# Substitutions in a minibinder designed against an Emticicia polyketide cyclase

The target is a polyketide cyclase from Emticicia.

Target sequence: MSVTQEPITDDVPAIITTRVIEVSKGTLFKAYSDPEILAQWWGPKGFTNTFHEFDFNPDGQWNFIMRGPDGKDYKNKIVFREIVPLEKIVFDHASGPYYKGTVTFTDTDQPNCTQLSYAMILESPKVYNNLKDFIAGANEENFDRLEETLSKLTKK

Starting binder sequence: EEEEEFFEIEGDDGRIRLNEREAKLFQYALQYFRKIFNGEDADREDFKEFLKKNDYTKEEYKKIKKVLAHFSYSYMFGYVARKMFLKFIEELR

Predicted structure:
Amino acid sequence: MSVTQEPITDDVPAIITTRVIEVSKGTLFKAYSDPEILAQWWGPKGFTNTFHEFDFNPDGQWNFIMRGPDGKDYKNKIVFREIVPLEKIVFDHASGPYYKGTVTFTDTDQPNCTQLSYAMILESPKVYNNLKDFIAGANEENFDRLEETLSKLTKK
Amino acid sequence: EEEEEFFEIEGDDGRIRLNEREAKLFQYALQYFRKIFNGEDADREDFKEFLKKNDYTKEEYKKIKKVLAHFSYSYMFGYVARKMFLKFIEELR
């Protein structure tokens, strides 16, 4: 019997956050593709963003600083992997913690309502088990900020 | 501070001094949360028992929470450690 080796991506469940948001796919996708909008809402409650590089293309880099409510600056690097306009964004969070993110935009039966899903796959099952509830909570806070930002954009 | 020993840690605002009591809290907390983030087994009940035994003050918790944030390269570590630490403190009440 060989020594057990666990692949990083093997059997890791996704942490999934899903909402139906009362905006069109175009507006919702713009909230991810426009750095001036994205910087207003990315991250859990109390975090602010400063972007240094945002290349919204496959293999493009997104380098930014998040400042937490504790006052500490955190350097972040994301590498985009797949971008399907109005449908899907796949990226790697290439600074700690390492994870793969997938954002999907799905039509509903109402034209100004879009289903948004964010799937986050961490590097191991044990990390997932330790953090899943806290990360799920952080992602719900993030989507609250997204909806607040979108409400400002759809008003005069 | 005839008996006071301190430990210096370089922080964003300069050096941070921890007395022996504070350094012990920092060491336990840092070790516990790093294990959580590395997917290792972390002994939740041992940490809670340590906190209860030493009866740290609100000011001590506040100081160590800030120091812990300094030792994180990850916004998610900072977020989670803060939430878990506050939850532990609340559970001891």

All structures and effects on binding described here are computed predictions, not measurements.

## Y75M, R82T and M84R

For the Y75M/R82T/M84R mutant, the predicted result is a large loss of binding relative to the starting design, which remains the current lead. In that design's fourth helix, Tyr75 packs against target Pro44, Phe47, Met66 and Tyr74, Arg82 against target Pro69, and Met84 against target Phe134. The mutant removes an aromatic ring and moves a positive charge next to a hydrophobic partner. It cannot be placed reliably on the target, so the damaging change is unidentified.

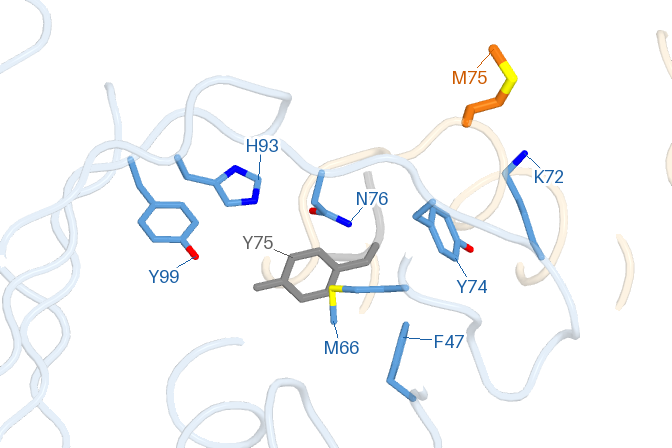
Y75M, overlaid on the earlier design's pose near target Phe47, Met66 and Tyr74, with the old side chain gray, the new one orange and target residues blue. Each close-up shows one of several predicted models, with close polar atoms joined by dashes; the description keeps to bonds found in a majority of the models.

## I36L, Y75A and M76L

Taken together, I36L, Y75A and M76L appear to favor binding in the model, and this mutant becomes the current lead. Leu36, in the binder's first helix, retains isoleucine's packing and backbone hydrogen bond with target Asn130. Leu76 takes over methionine's hydrophobic contacts with target Pro97 and Ile135. Ala75 loses target Pro44 but still meets Phe47, Met66 and Tyr74, suggesting that this patch does not need a large ring. No contact is added at these positions, so the source of the gain is unclear.

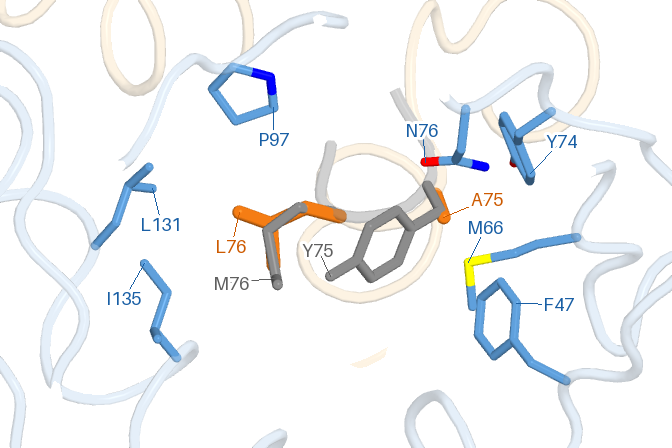
Y75A and M76L among target Phe47, Met66, Tyr74, Pro97 and Ile135.

## S72D and R82G

With S72D and R82G included, the binder is expected to fall far short of the current lead. Binder Ser72 lies in a loop against target Tyr74, while Arg82 only grazes target Pro69. No dependable complex emerges for the mutant. Aspartate may be costly to bury against an aromatic ring, and glycine may loosen the fourth helix.

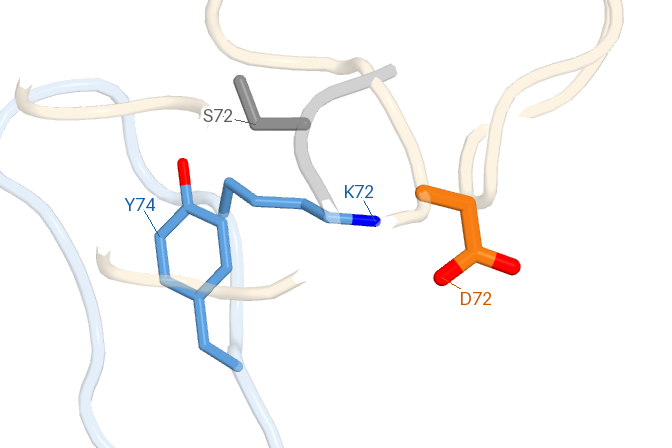
S72D, overlaid on the earlier design's pose beside target Lys72 and Tyr74.

## S74W and G78I

Modelled binding of the S74W/G78I mutant is far weaker than that of the current lead. The binder's loop residue Ser74 skims target Tyr74, Gly96 and Pro97, and its helical Gly78 sits just within reach of the same tyrosine. Both substitutions add considerable bulk, and the mutant's placement is uncertain. Light contact here may reflect a narrow gap with little room to fill.

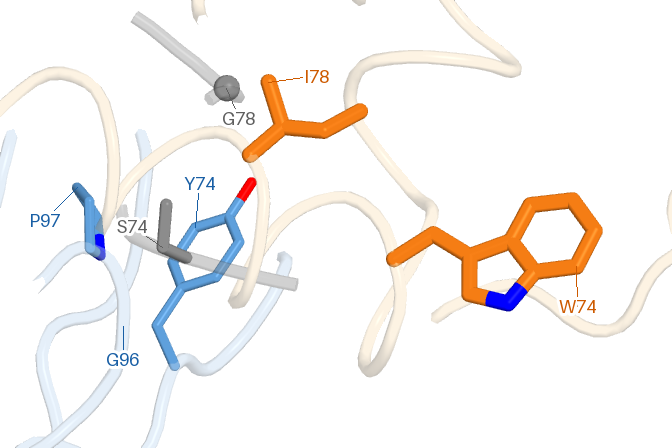
S74W and G78I, overlaid on the earlier design's pose near target Tyr74, Gly96 and Pro97.

## S72L, Y79H and K83L

As a set, S72L, Y79H and K83L are predicted to strongly disfavor binding. Binder Tyr79 packs against target Pro44, Phe47, Ala138 and Glu141, and hydrogen-bonds to Glu141 and the Ala138 backbone. Binder Lys83 rests on target Phe134 and forms a salt bridge with Glu141. Histidine has less reach than tyrosine and leucine has no charge, so both links to Glu141 are probably compromised. S72L also enlarges the loop residue against target Tyr74. Without a reliable complex, these explanations remain inferences.

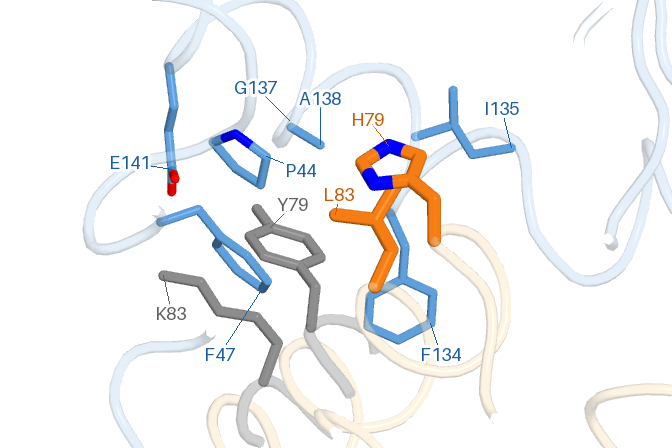
Y79H and K83L, overlaid on the earlier design's pose near target Pro44, Phe47, Phe134, Ala138 and Glu141.

## D12N, L36H and Y73G

A binder carrying D12N, L36H and Y73G is expected to underperform the current lead. In a binder loop, Asn12 still lies against target Lys72 but trades aspartate's salt bridge with it for a hydrogen bond to the target Gly71 backbone. His36 preserves the contacts with target Asn130. Gly73 only brushes target Tyr74 and Gly96, whereas binder Tyr73 packed on Gly96. Elsewhere, binder Phe77 gains target Leu131 and binder Ser72 loses its packing on target Tyr74. The lost charge pair and a more flexible loop could both contribute.

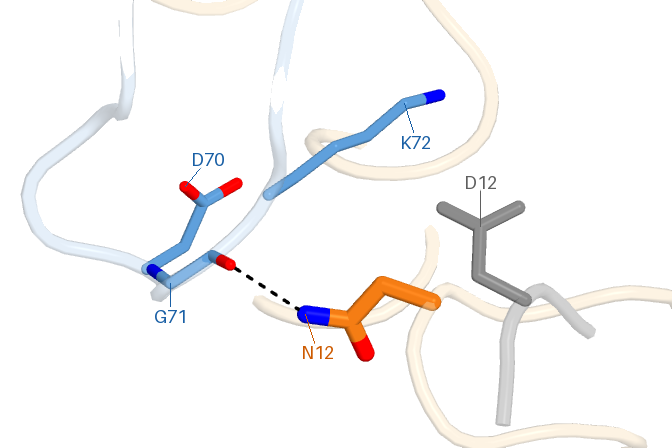
D12N beside target Asp70, Gly71 and Lys72.

## H70E and K83L

For H70E with K83L, the computed result is a large loss of binding against the current lead, with no trustworthy binding mode. His70, in the binder's third helix, makes only marginal contact with target Lys72. Glutamate could in principle pair with that lysine, but any such benefit does not rescue a mutant that again lacks the salt bridge from binder Lys83 to target Glu141. Either substitution could be responsible.

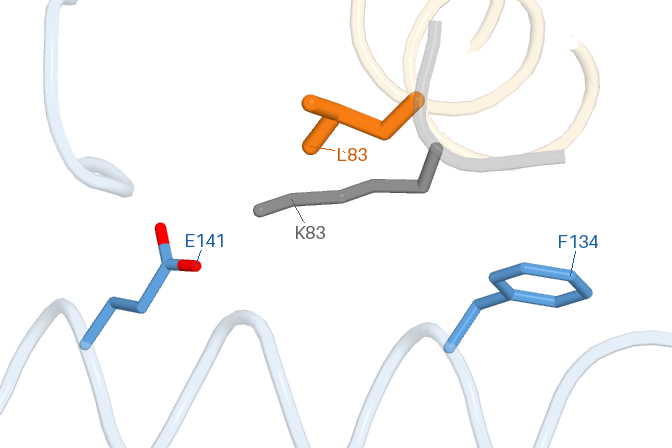
K83L, overlaid on the earlier design's pose beside target Phe134 and Glu141.

## Y73F and V80Y

Together, Y73F and V80Y appear to strongly disfavor binding in the prediction. Y73F removes only a hydroxyl from the ring lying on target Gly96. V80Y is the larger change, putting a long aromatic side chain where a compact valine meets target Phe134. Crowding there is plausible, although the model settles on no arrangement that could confirm it.

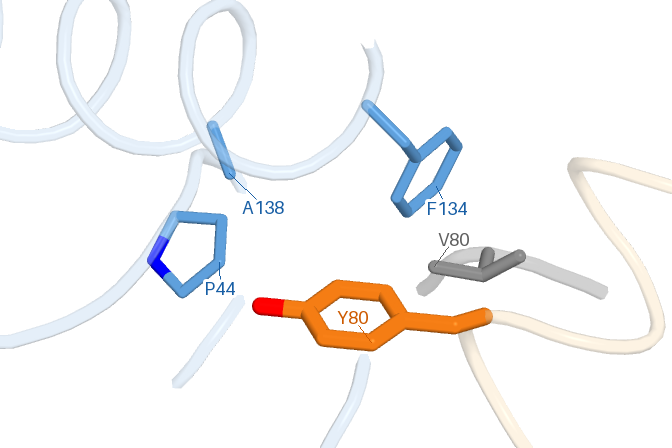
V80Y near target Pro44, Phe134 and Ala138.

## L36P, G39E and L76Y

When L36P, G39E and L76Y are included, predicted binding drops far below the current lead, and the pose is unresolved. Proline may distort the helix where binder Leu36 hydrogen-bonds to target Asn130 through its backbone. Glutamate restricts the loop at binder Gly39, which skirts target Lys126, Val127 and Asn130. Tyrosine may fit poorly where binder Leu76 meets target Pro97 and Ile135.

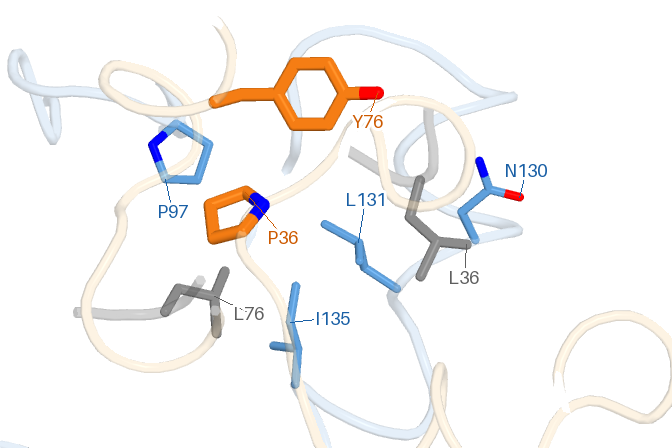
L76Y and L36P, overlaid on the earlier design's pose near target Pro97, Asn130, Leu131 and Ile135.

## H70Y and K83Y

The H70Y/K83Y mutant shows a large predicted loss of binding relative to the current lead. H70Y enlarges a side chain at the edge of target Lys72. Tyrosine at binder position 83 might pack against target Phe134, but cannot form lysine's salt bridge with Glu141. No credible complex is obtained. The result fits a need for positive charge at 83, though this mutant changes position 70 as well.

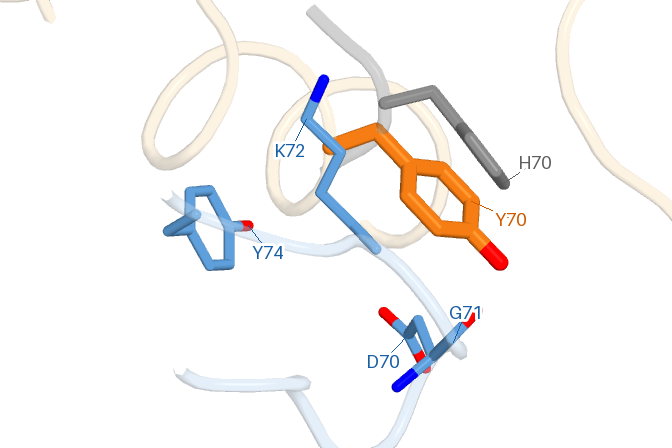
H70Y, overlaid on the earlier design's pose near target Asp70, Gly71, Lys72 and Tyr74.

## A69S and S74Q

As a pair, A69S and S74Q are computed to strongly disfavor binding. Binder Ala69, in the third helix, packs against target Asp70 and makes a backbone hydrogen bond to target Tyr74. Serine adds a hydroxyl at this close approach, while glutamine lengthens binder residue 74 beside target Gly96 and Pro97. The mutant has no well-defined placement, possibly because even flexible polar additions are hard to accommodate here.

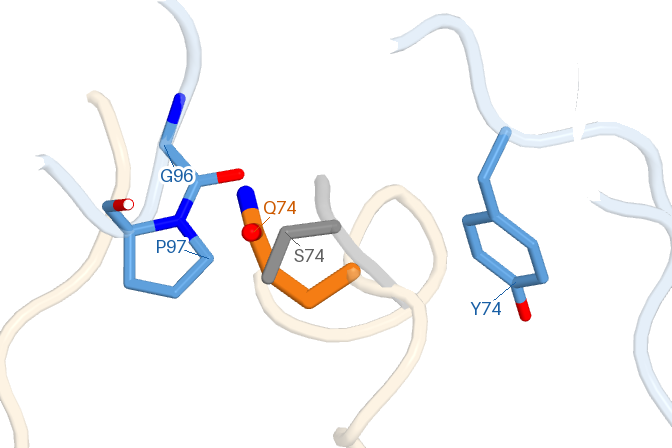
S74Q near target Tyr74, Gly96 and Pro97.

## S74F, G78W and M84Y

With S74F, G78W and M84Y present, the binder is predicted to trail the current lead by a wide margin. Large rings replace the small binder residues Ser74 and Gly78 near target Tyr74, and another replaces Met84 against target Phe134. The model cannot position this mutant with confidence. As with S74W/G78I, steric crowding is a reasonable inference.

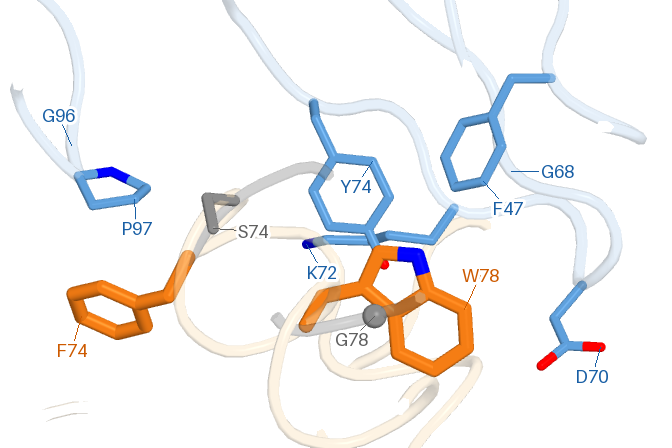
S74F and G78W, overlaid on the earlier design's pose near target Phe47, Tyr74, Gly96 and Pro97.

## Y73D and R93Q

For the Y73D/R93Q mutant, the predicted result is a gain in binding, and it becomes the current lead. Binder residue 73 exchanges packing on target Gly96 for a salt bridge with target Lys72. Binder Ala69 also gains contact with that lysine and Phe77 with target Leu131, while binder Ser72 loses its packing on target Tyr74. The binder's terminal residue 93 has no persistent target contact in either form. The new charge pair is therefore the likelier cause, although it is not tested alone.

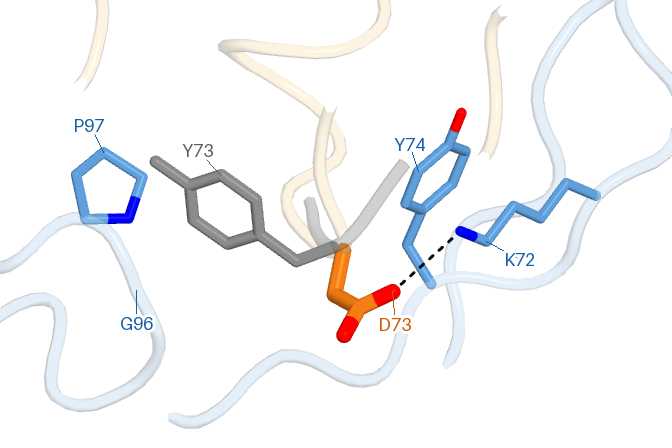
Y73D near target Lys72, Tyr74, Gly96 and Pro97.

## S74A and L76I

Taken together, S74A and L76I are predicted to strongly disfavor binding. In the current lead, binder Ser74 hydrogen-bonds to the target Gly96 backbone and Leu76 packs against target Ile135. Alanine removes the hydroxyl, and isoleucine moves a branch closer to the helix backbone. These small changes leave no convincing complex. Since alanine is smaller than serine, crowding alone cannot explain every result at position 74; the hydroxyl, or leucine's shape at 76, may also matter.

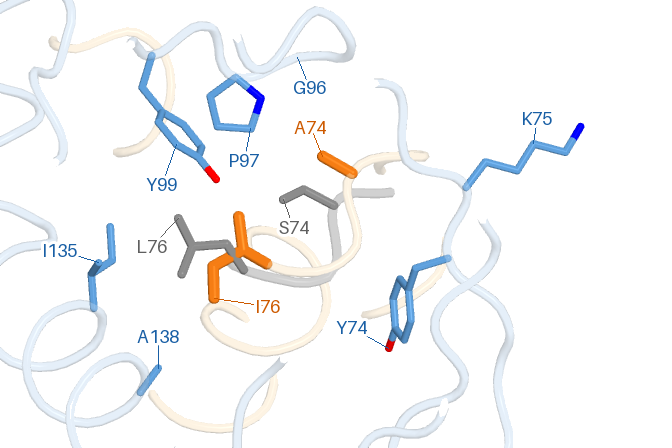
S74A and L76I near target Tyr74, Gly96, Pro97 and Ile135.

## L76F, Y79K and R82Q

A binder containing L76F, Y79K and R82Q is expected to bind far less well than the current lead. Its pose shifts, and Phe76 reaches target Met120 and Ala138 as well as Ile135. Lys79 retains only target Pro44, losing tyrosine's contacts with Phe47, Ala138 and Glu141, and Gln82 leaves target Pro69. Binder Ser74 loses its hydrogen bond to target Gly96, and Val80 separates from target Phe134. New contacts, including binder Phe77 with target Tyr99, apparently cannot offset these losses.

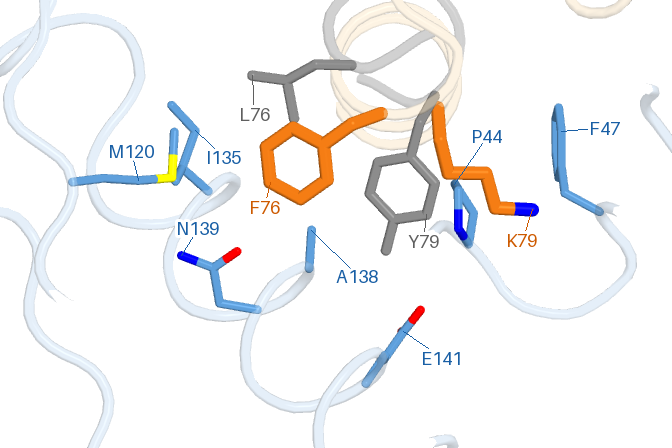
Y79K and L76F near target Pro44, Phe47, Met120, Ile135, Ala138 and Glu141.

## S72D and D73E

The S72D/D73E mutant gives a large loss in computed binding relative to the current lead. Binder Asp72 gains a backbone hydrogen bond to target Lys72, which serine only grazed. However, Glu73 loses aspartate's salt bridge to that lysine and merely brushes target Tyr74. Packing on the lysine also passes from binder Ala69 to His70. Acid placement seems to matter more than total negative charge, though S72D, present in an earlier weak mutant, may itself be costly.

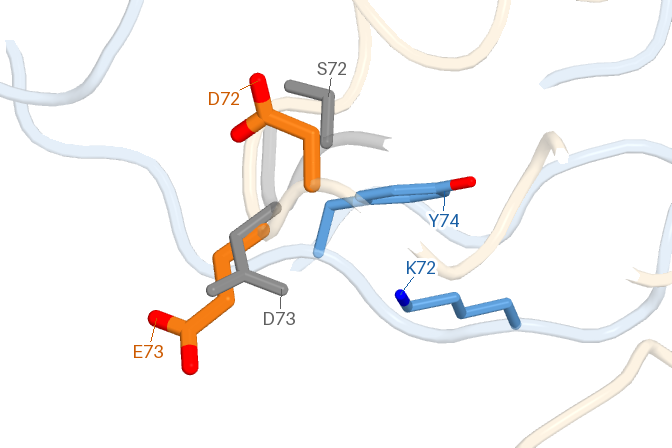
S72D and D73E beside target Lys72 and Tyr74.

## K48R and M84E

In combination, K48R and M84E appear to favor binding in the model, and this mutant becomes the current lead. Residue 48, in the binder's second helix, makes no lasting target contact as lysine or arginine. Glu84 packs against target Phe134 as methionine did, presumably through its methylene groups. Binder Tyr79 regains its hydrogen bond to the target Ala138 backbone, while binder Phe77 loses target Pro97 and Leu131. These mixed changes do not clearly explain the gain.

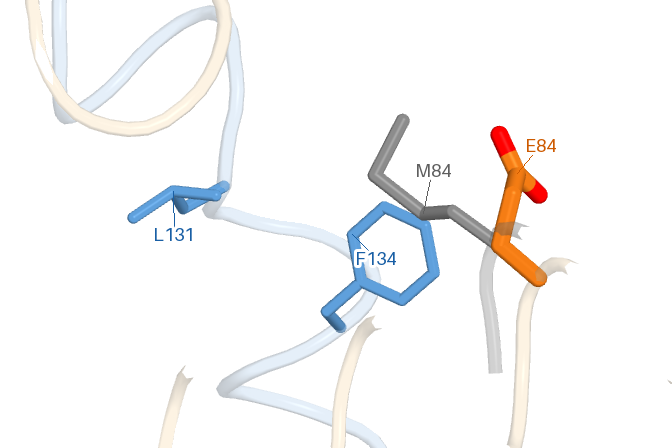
M84E near target Leu131 and Phe134.

## The final design and the target's preferences

The best design carries I36L, K48R, Y73D, Y75A, M76L, M84E and R93Q. Its interface is modelled with confidence, and it is predicted to bind far better than the starting design.

Final binder sequence: EEEEEFFEIEGDDGRIRLNEREAKLFQYALQYFRKLFNGEDADREDFREFLKKNDYTKEEYKKIKKVLAHFSDSALFGYVARKEFLKFIEELQ

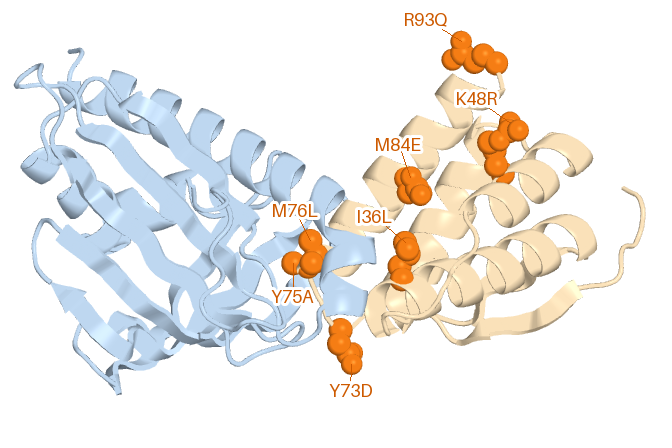
The final complex, with the target pale blue, the binder pale orange and side chains that differ from the start shown as orange spheres.

Because every mutant combines substitutions, preferences at single positions are inferences. The predictions favor an interface centered on the binder's fourth helix. Tyr79 supplies a ring for target Pro44, Phe47 and Ala138 and a hydroxyl for hydrogen bonding, while Lys83 covers target Phe134 and pairs with Glu141. Compact hydrophobic residues suit the neighboring sites: Ala75 against target Phe47 and Tyr74, Leu76 against Pro97 and Ile135, and Val80 against Phe134, which also accepts binder Glu84. Alongside this helix, binder Leu36 and Glu40 make backbone hydrogen bonds to target Asn130, and Phe37 packs on target Leu131.

The predictions also favor serines at binder positions 72 and 74, glycine at 78 and aspartate at 73, although the aspartate's salt bridge to target Lys72 is not among the final model's main contacts. They argue against bulk at 74, 78 and 80, aromatic residues at 76, proline at 36, and replacing Tyr79, Arg82 or Lys83.